Designing an antibody Fv against a peptidoglycan-associated lipoprotein

The surface this antibody covers is a patch of loops and adjoining helices, mixing acidic, polar and aromatic side chains, on a peptidoglycan-associated lipoprotein from Acidobacteriota. All structures and binding effects here are computed, not measured.

Target: MRVSKSLTPLSLSALLAVGLGVACSKPKPAPAPAPAPAPAPVAAPAPAPAPAGPTAEELAQQRRDAEMKQYAADKAAALKNIHFDFDKSDIMESDRPTLQGIADFMKKYSDVKIQVAGNCDERGTNEYNLALGNRRAAAALDYLKGLGVDESRVSTISYGKEKPLCSDSNEACWSQNRRDEFTATTEHVAQ

Starting design: VH: QVHLVQSGAEVKKPGASVKVSCKASGYTSPYDLIHWVRQAPGQRLEWMGWIDVGEGKARYSQKFQDRVTITRDTSASTAYMELSSLRSEDTAVYYCALLRIGEGPDTLDIWGQGTMVTVSS VL: DIVMTQSPDSLAVSLGERATINCKSSQNLLSPYYGKNYLAWYQQKPGQPPKLLFYWASTRFSGVPDRFSGSGSGTDFTLTISSLQAEDVAVYYCHQYYALPETFGGGTKVEIK

Folding the sequences together gives this model.
């Protein structure tokens, strides 16, 4: 599908030149020249008014900027990772407050959509971990639905074990990698 | 029920290589890990490495990394551990063990019977 | 590497008496997010492979008698046999599966006094 080119004609400026007077013009008597008006006195420049407070548009822009600043802070506070035990996709009790916070954030900013990305540690095949990541993302989606979030506002993806946060082969690292990440895919826009 | 059956005892000279097999009988998952652990006489168990059965990706203990190769043949349901440049200190029983992804404990519950490897001049 | 230290190296206990085996790790084995200790206990009899007794420090593996218990957290772990039976004569090993390389304790030989 292609957008039609605008046909705003450069060339048709010449047609405007065609509107010149044609040979059929009747001469009008020229009106007597009006007397030149007396030169108006050059008014002294009015003193510049003291700067007023912000204009209505400046104030509206300040409100939008403040709202976007608050949104960025709220997003950073809410969109925290949740974690899973080895080979599990059950939502851990300790992560319920995080999911509640995400739900509350999405209720406050009704135009936001998020993606849940499921992730795994290095153990197992890419195929198994892709499926496990899908289950982890789906578990978070289902939990958010139970908290009243419209599922059309949440998409899911799995990165399996392909996007690790760390590469050490120990539980300190593996437990960080067994996670769901939450990112905004449609950001809030202040009106 | 999964059982791991290992190849028989071996006697080797220093400098040789040994290749021990570990055949899984019963259902295993392509997602499972096969571990290799050895035990010299009267000594502690010593982890050598593992292999991811489905992808064939192996991880090794640094101690053995230069001399050990772990492989698998999925069509035969068999894992192999090859240890090269053998020394008398490599005299040990060599075990394979299974970590079942998606089932069981998150550690080694199914062990092979062990393969004695003796390195003597 | 995480060093696993068992004590004692050997233990002689009368039938029906309590046997206590200690295991200390050089690093914390408690998962930062899951709240479980990545420590297992094994029993090994002569000529046999190890048999799993406990995982996650205190979770009993299927078929392990009630007289066995596992406890501890972090770096200090204990296997207890509350009333020693003849069939409990074996070497017992602790095992960390928190980090690669996985490592085992030096073993504790339990004998009848």
């Amino acid at each position: 599908m292609r957008v039609s080119k605008s046909l705003t004609p450069l060339s048709l400026s010449a047609l405007l030149a065609v509107g010149l007077g044609v040979a059929c013009s009747k001469p009008k008597p020229a009106p007597a020249p009006a007397p030149a008006p007396a030169p108006a006195p050059v008014a002294a420049p009015a003193p510049a008014p003291a700067p007023a407070g912000p204009t209505a548009e400046e104030l509206a822009q300040q409100r939008r900027d403040a709202e976007m600043k608050q949104y960025a802070a709220d997003k950073a506070a809410a969109l925290k990772n949740i974690h899973f035990d080895f080979d599990k996709s059950d939502i851990m009790e300790s992560d319920r407050p995080t999911l509640q916070g995400i739900a509350d954030f999405m209720k406050k900013y009704s135009d936001v959509k998020i993606q849940v990305a499921g992730n795994c540690d290095e153990r197992g095949t890419n195929e198994y971990n892709l499926a496990l990541g899908n289950r982890r993302a789906a578990a978070a989606l289902d939990y958010l639905k139970g908290l009243g979030v419209d599922e059309s506002r949440v998409s899911t993806i799995s990165y399996g074990k392909e996007k690790p946060l760390c590469s050490d082969s120990n539980e300190a690292c593996w437990s960080q990698n067994r996670r769901d990440e939450f990112t905004a895919t449609t950001e809030h826009v202040a009106q | 029920q999964v059982h791991l059956v290992q190849s028989g005892a071996e006697v080797k000279k220093p400098g040789a290589s040994v290749k021990v097999s570990c055949k899984a009988s019963g259902y295993t998952s392509p997602y499972d890990l096969i571990h290799w652990v050895r035990q010299a006489p009267g000594q502690r168990l010593e982890w050598m490495g593992w292999i991811d059965v489905g992808e064939g990706k192996a991880r090794y203990s640094q101690k053995f990394q230069d001399r050990v190769t772990i492989t698998r043949d999925t069509s035969a349901s068999t894992a192999y551990m090859e240890l090269s440049s053998l020394r008398s200190e490599d005299t040990a029983v060599y075990y394979c063990a299974l970590l079942r992804i998606g089932e069981g404990p998150d550690t080694l519950d199914i062990w092979g019977q062990g393969t004695m490897v003796t390195v003597s001049s | 590497d995480i060093v696993m230290t068992q004590s004692p190296d050997s233990l002689a206990v009368s039938l029906g008496e309590r046997a206590t085996i200690n295991c200390k790790s050089s690093q914390n084995l408690l998962s930062p997010y899951y709240g479980k200790n990545y420590l297992a206990w094994y029993q090994q009899k002569p000529g046999q492979p190890p048999k799993l007794l406990f995982y996650w420090a205190s979770t009993r593996f299927s078929g392990v008698p009630d007289r066995f218990s596992g406890s501890g957290s972090g770096t200090d772990f204990t296997l207890t046999i509350s009333s020693l039976q003849a069939e409990d004569v074996a070497v017992y090993y602790c095992h960390q599966y928190y980090a690669l390389p996985e490592t085992f304790g030096g073993g504790t030989k339990v004998e009848i006094k």

H: and L: mark the binder's heavy and light chains, each numbered sequentially, and target residues carry no prefix. Each mutant is made from the running best and compared with it.

1. The edit H:G102S replaces a CDR-H3 glycine whose backbone hydrogen-bonds to D87. Could it weaken the interaction? Yes, it likely does, and the starting design stays. The mutant has no reliable modelled placement on the target, so contacts cannot explain the loss.

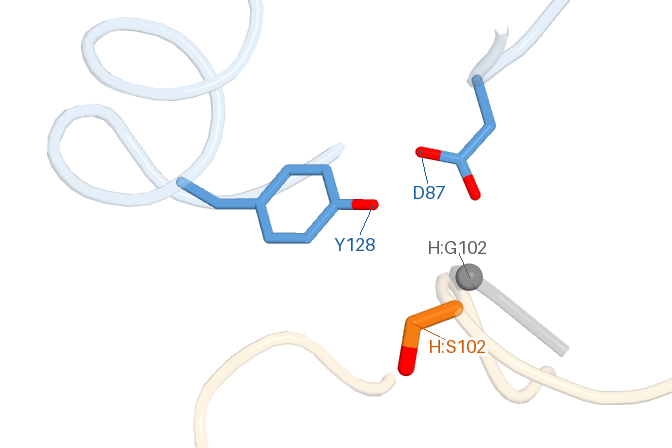
H:G102S near D87 and Y128, with the old side chain gray, the new one orange and target residues blue. The close-ups each come from a single predicted structure, whose polar contacts are dashed; only those that persist from model to model count as bonds in the text.

2. In CDR-L1, L:Y34 hydrogen-bonds to D85 and rests against D85 and M92. What is the likely effect of L:Y34D? A large predicted loss in binding, so the edit is dropped. No dependable pose emerges, plausibly because the new carboxylate and D85 repel each other.

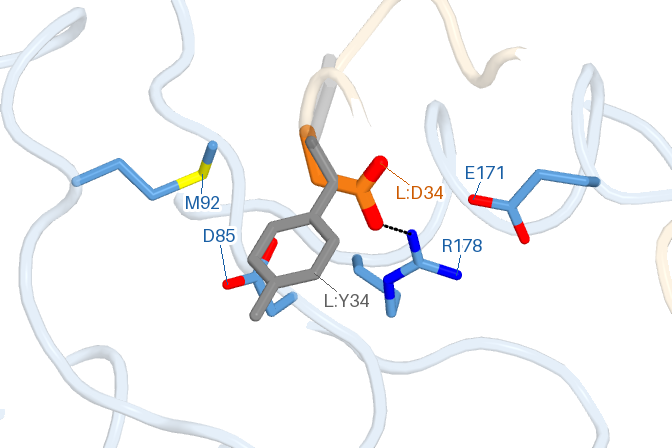
L:Y34D with D85, M92, E171 and R178.

3. L:Y38, also in CDR-L1, hydrogen-bonds to D85 and E171 and lies against E171. Is L:Y38K likely to gain or lose affinity? Likely to gain, and it becomes the running best. Lysine forms a salt bridge with D85 and still touches E171. A positive charge probably suits this acidic pair, enough to offset the loss of a hydrogen bond between H:D52 and the T125 backbone.

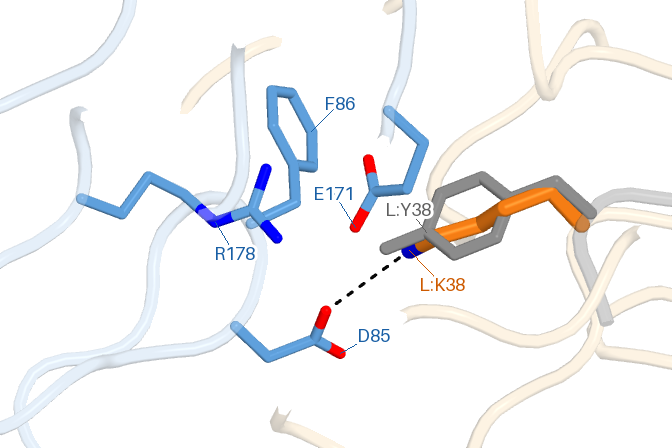
L:Y38K with D85, F86, E171 and R178.

4. H:G102Y puts a ring on the glycine whose backbone bonds to D87. Is this mutant a weaker or stronger partner? Apparently neither, by prediction, so glycine stays. Tyrosine only grazes D87, and H:D106 loses contact with F86. Since tyrosine is tolerated, bulk alone seems not to explain the serine result.

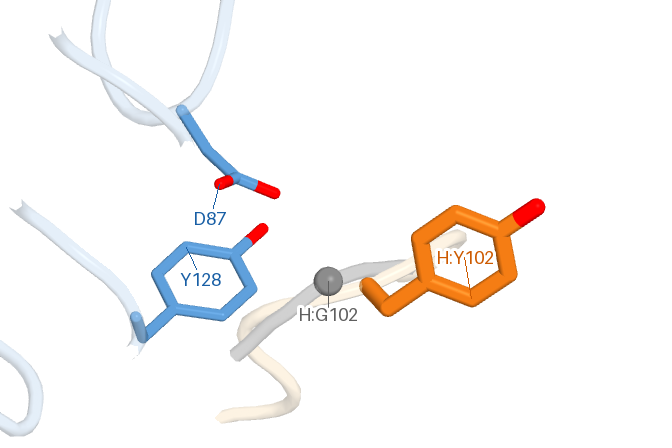
H:G102Y with D87 and Y128.

5. H:E103 in CDR-H3 hardly reaches D87, while L:A99 in CDR-L3 sits against N170. Do H:E103P and L:A99M together make the binder stickier? No, it is predicted to be far less sticky, and both are discarded. The complex cannot be modelled with confidence. Proline might distort its loop or methionine might crowd N170, but their effects cannot be separated.

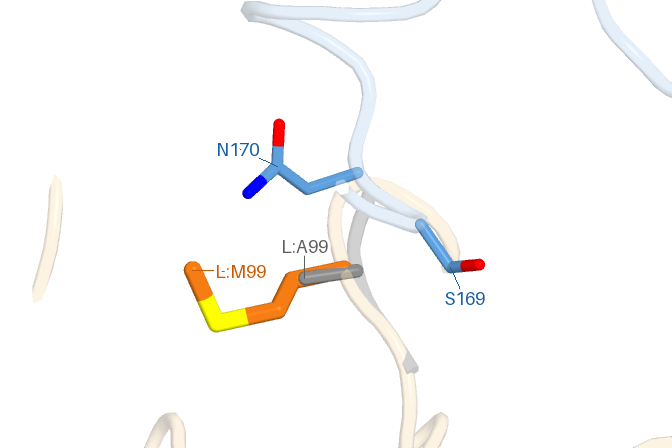
L:A99M with S169 and N170.

6. L:Y33 in CDR-L1 lies against H83, S175 and Q176. Is it true or false that the L:Y33W mutant and the running best bind about equally? True, as modelled, and tyrosine is retained. Tryptophan touches the same residues, which suggests that a larger ring fits but adds nothing useful.

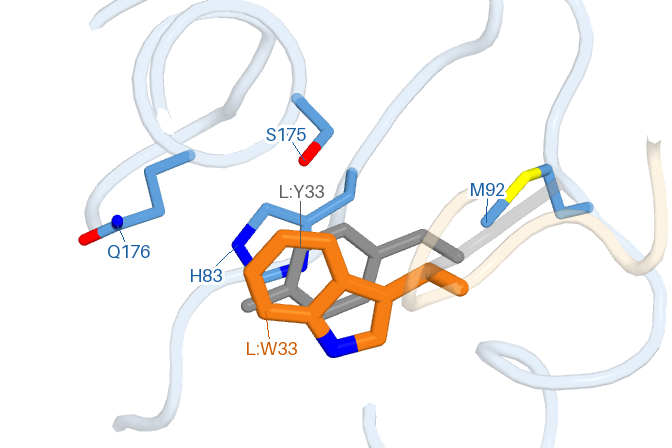
L:Y33W with H83, M92, S175 and Q176.

7. L:S31 in CDR-L1 nestles against E171 and hydrogen-bonds to it. Could L:S31H weaken the interaction? Yes, the predicted weakening is large, so serine stays. The mutant finds no convincing pose. A ring may be too bulky for a spot where a small hydroxyl meets the glutamate.

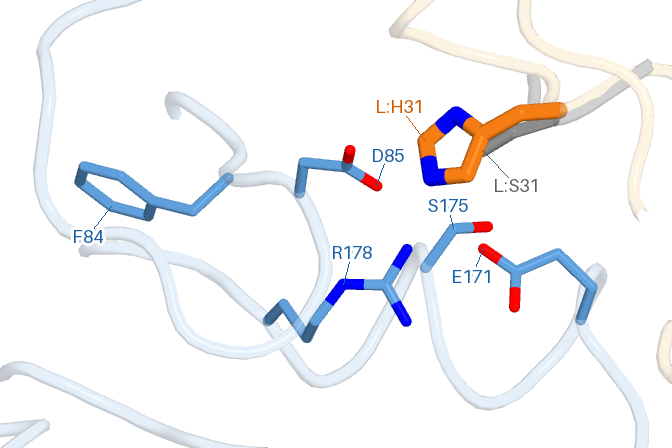
L:S31H with F84, D85, E171, S175 and R178.

8. H:D52 in CDR-H2 now only brushes G124, T125 and K161. What is the likely effect of H:D52L? Likely a gain in binding, and this mutant becomes the running best. Leucine settles against G124 and T125. A nonpolar side chain of this size and shape probably covers that loop better than an aspartate that has lost its hydrogen bond.

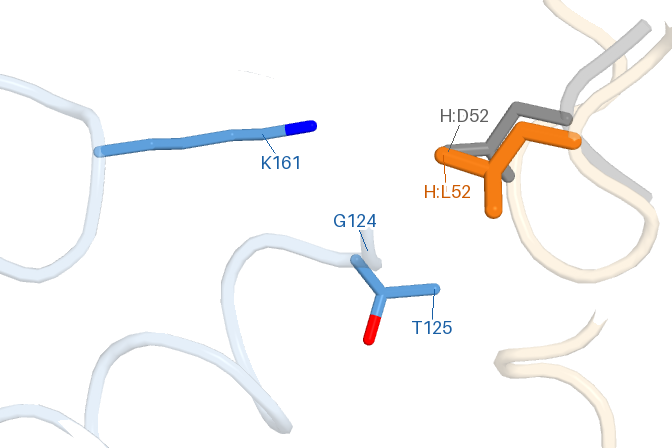
H:D52L with G124, T125 and K161.

9. L:Y97 in CDR-L3 makes only marginal contact with W174. Is L:Y97N likely to gain or lose affinity? Likely to lose a great deal, so it is rejected. Asparagine's contact with W174 is just as marginal, leaving the loss unexplained by the interface. The tyrosine may instead support the binder's own loops.

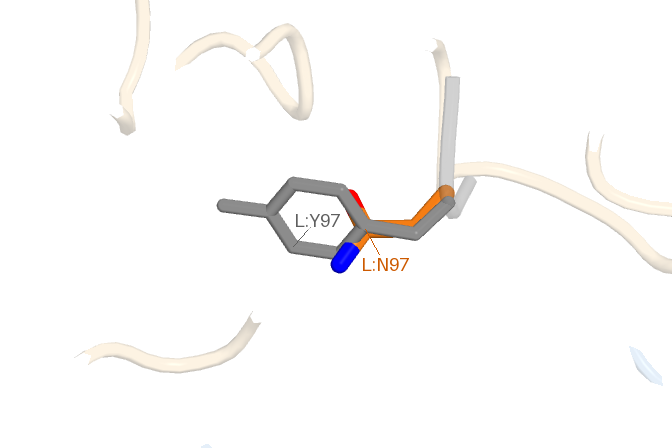
L:Y97N, with no target residue close enough to be drawn.

10. L:Y33 touches H83, S175 and Q176, and L:Y34 now simply rests on D85 and M92. Is the mutant with L:Y33N and L:Y34S a weaker or stronger partner? Stronger, the prediction says, and both edits carry forward. Asparagine touches H83 and S175 and hydrogen-bonds to S175, while serine touches and hydrogen-bonds to D85. These bonds may outweigh the lost contacts with Q176 and M92, though neither edit can be credited alone.

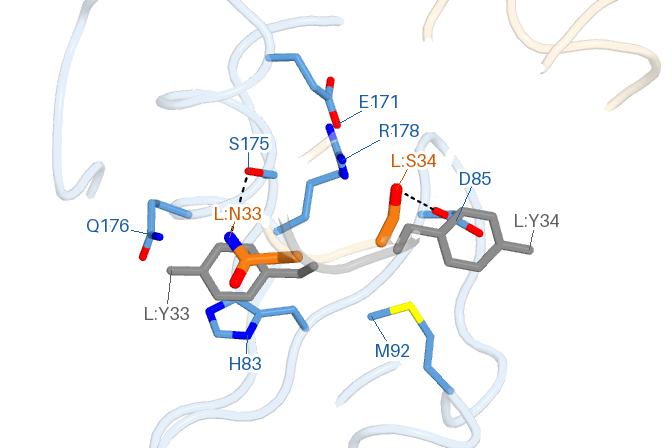
L:Y33N and L:Y34S with H83, D85, M92, E171, S175, Q176 and R178.

11. H:L52 covers G124 and T125, and H:L99 in CDR-H3 leans on F86. Do H:L52I and H:L99S together make the binder stickier? No, it is expected to be much less sticky, and both leucines stay. Isoleucine keeps G124 but loses T125, and serine makes no lasting target contact. Reduced packing at either site, or both, could be responsible.

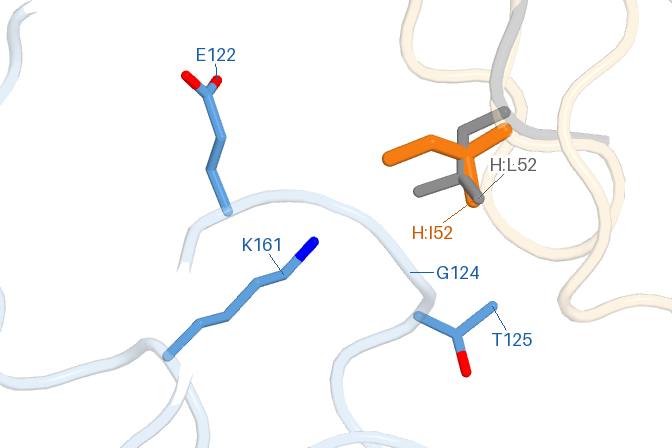
H:L52I with E122, G124, T125 and K161.

12. H:L99H alone changes the leucine that leans on F86. Is it true or false that this mutant and the running best bind about equally? False; it is predicted to bind worse and is set aside. Histidine still touches F86, and H:G102 even gains a backbone hydrogen bond to Y128, so the contacts do not account for the loss. A polar ring may simply suit the phenylalanine less well than leucine does.

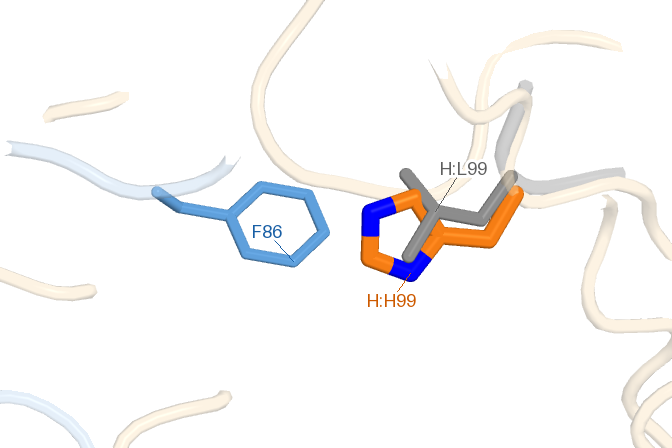
H:L99H with F86.

13. L:P32 in CDR-L1 sits against A172 and S175. Could L:P32L weaken the interaction? Yes, it likely weakens it greatly, and proline is kept. Leucine holds no stable contact with the target. Proline's compact, rigid ring probably both fits this helical surface and shapes the binder's loop.

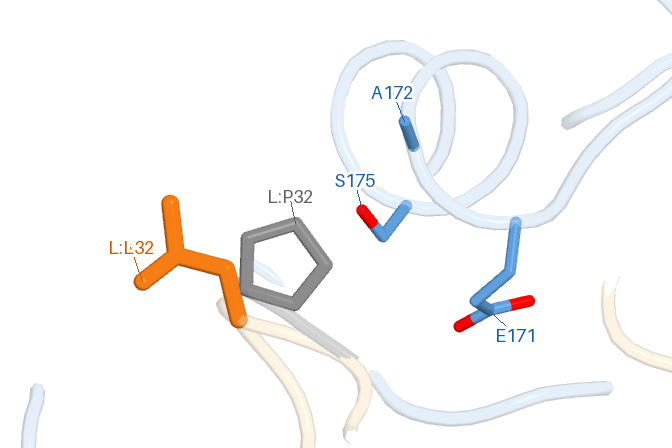
L:P32L with E171, A172 and S175.

14. H:R59 in CDR-H2 forms a salt bridge with E122 and a hydrogen bond to S169. What is the likely effect of H:R59K? A predicted gain in binding, making this the running best. Lysine keeps both interactions, while L:Y98 loses contact with N170. These contacts do not explain the gain, though the smaller charged tip may fit more easily.

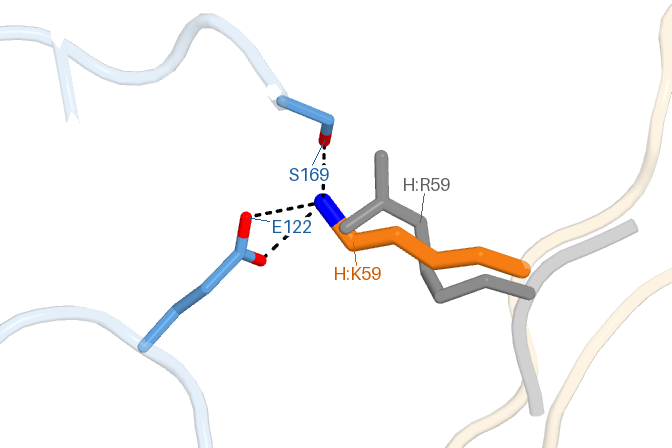
H:R59K with E122 and S169.

15. H:L52F replaces the leucine lying on G124 and T125. Is the mutant likely to gain or lose affinity? Likely to lose, so leucine remains. Phenylalanine touches R123 and G124 but not T125. Meanwhile H:L33 loses contact with R123, and H:W50 with W174, suggesting that the larger ring disturbs neighboring packing.

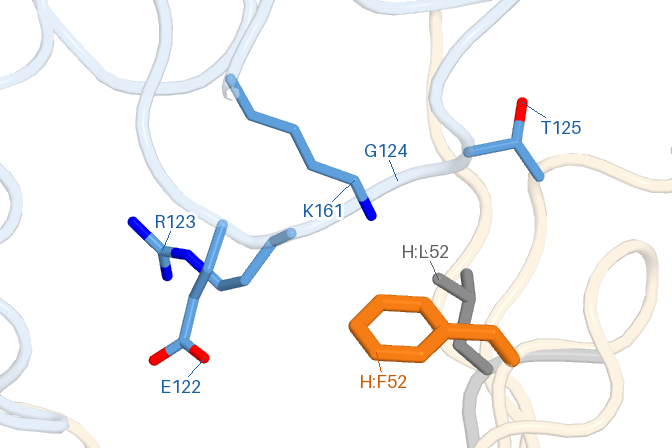
H:L52F with E122, R123, G124, T125 and K161.

The best design overall is mutant 14, which carries H:D52L, H:R59K, L:Y33N, L:Y34S and L:Y38K. It is predicted to bind far better than the starting design, with a confidently modelled interface.

Final design: VH: QVHLVQSGAEVKKPGASVKVSCKASGYTSPYDLIHWVRQAPGQRLEWMGWILVGEGKAKYSQKFQDRVTITRDTSASTAYMELSSLRSEDTAVYYCALLRIGEGPDTLDIWGQGTMVTVSS VL: DIVMTQSPDSLAVSLGERATINCKSSQNLLSPNSGKNKLAWYQQKPGQPPKLLFYWASTRFSGVPDRFSGSGSGTDFTLTISSLQAEDVAVYYCHQYYALPETFGGGTKVEIK

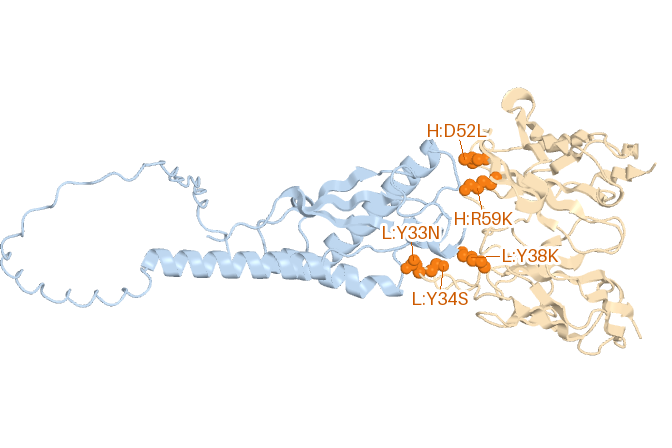
The whole final complex, with the target pale blue, the binder pale orange and side chains that differ from the start as orange spheres.

On this target, the predictions favor positive charges and hydrogen-bond donors facing the acidic residues: lysine at L:38 for D85, lysine at H:59 for E122, and serine at L:31 for E171. Asparagine at L:33 and serine at L:34, favored as a pair, bond to S175 and D85.

They also favor well-fitted nonpolar side chains: leucine at H:52 on G124 and T125, leucine at H:99 on F86, and proline at L:32 on A172 and S175. Untested contacts complete the modelled interface. H:Y31, H:W50 and H:I101 cover target side chains including Y128, R123 and F86, H:E55 pairs with K161, and the backbones of L:Y98 and L:L100 bond to E171 and S169.

The predictions argue against an acid at L:34 beside D85, bulkier residues at L:31, L:32 or H:52, histidine at H:99, serine at H:102, and the pairing of H:E103P with L:A99M. They also favor keeping L:Y97, a reminder that a residue can matter while scarcely touching the target.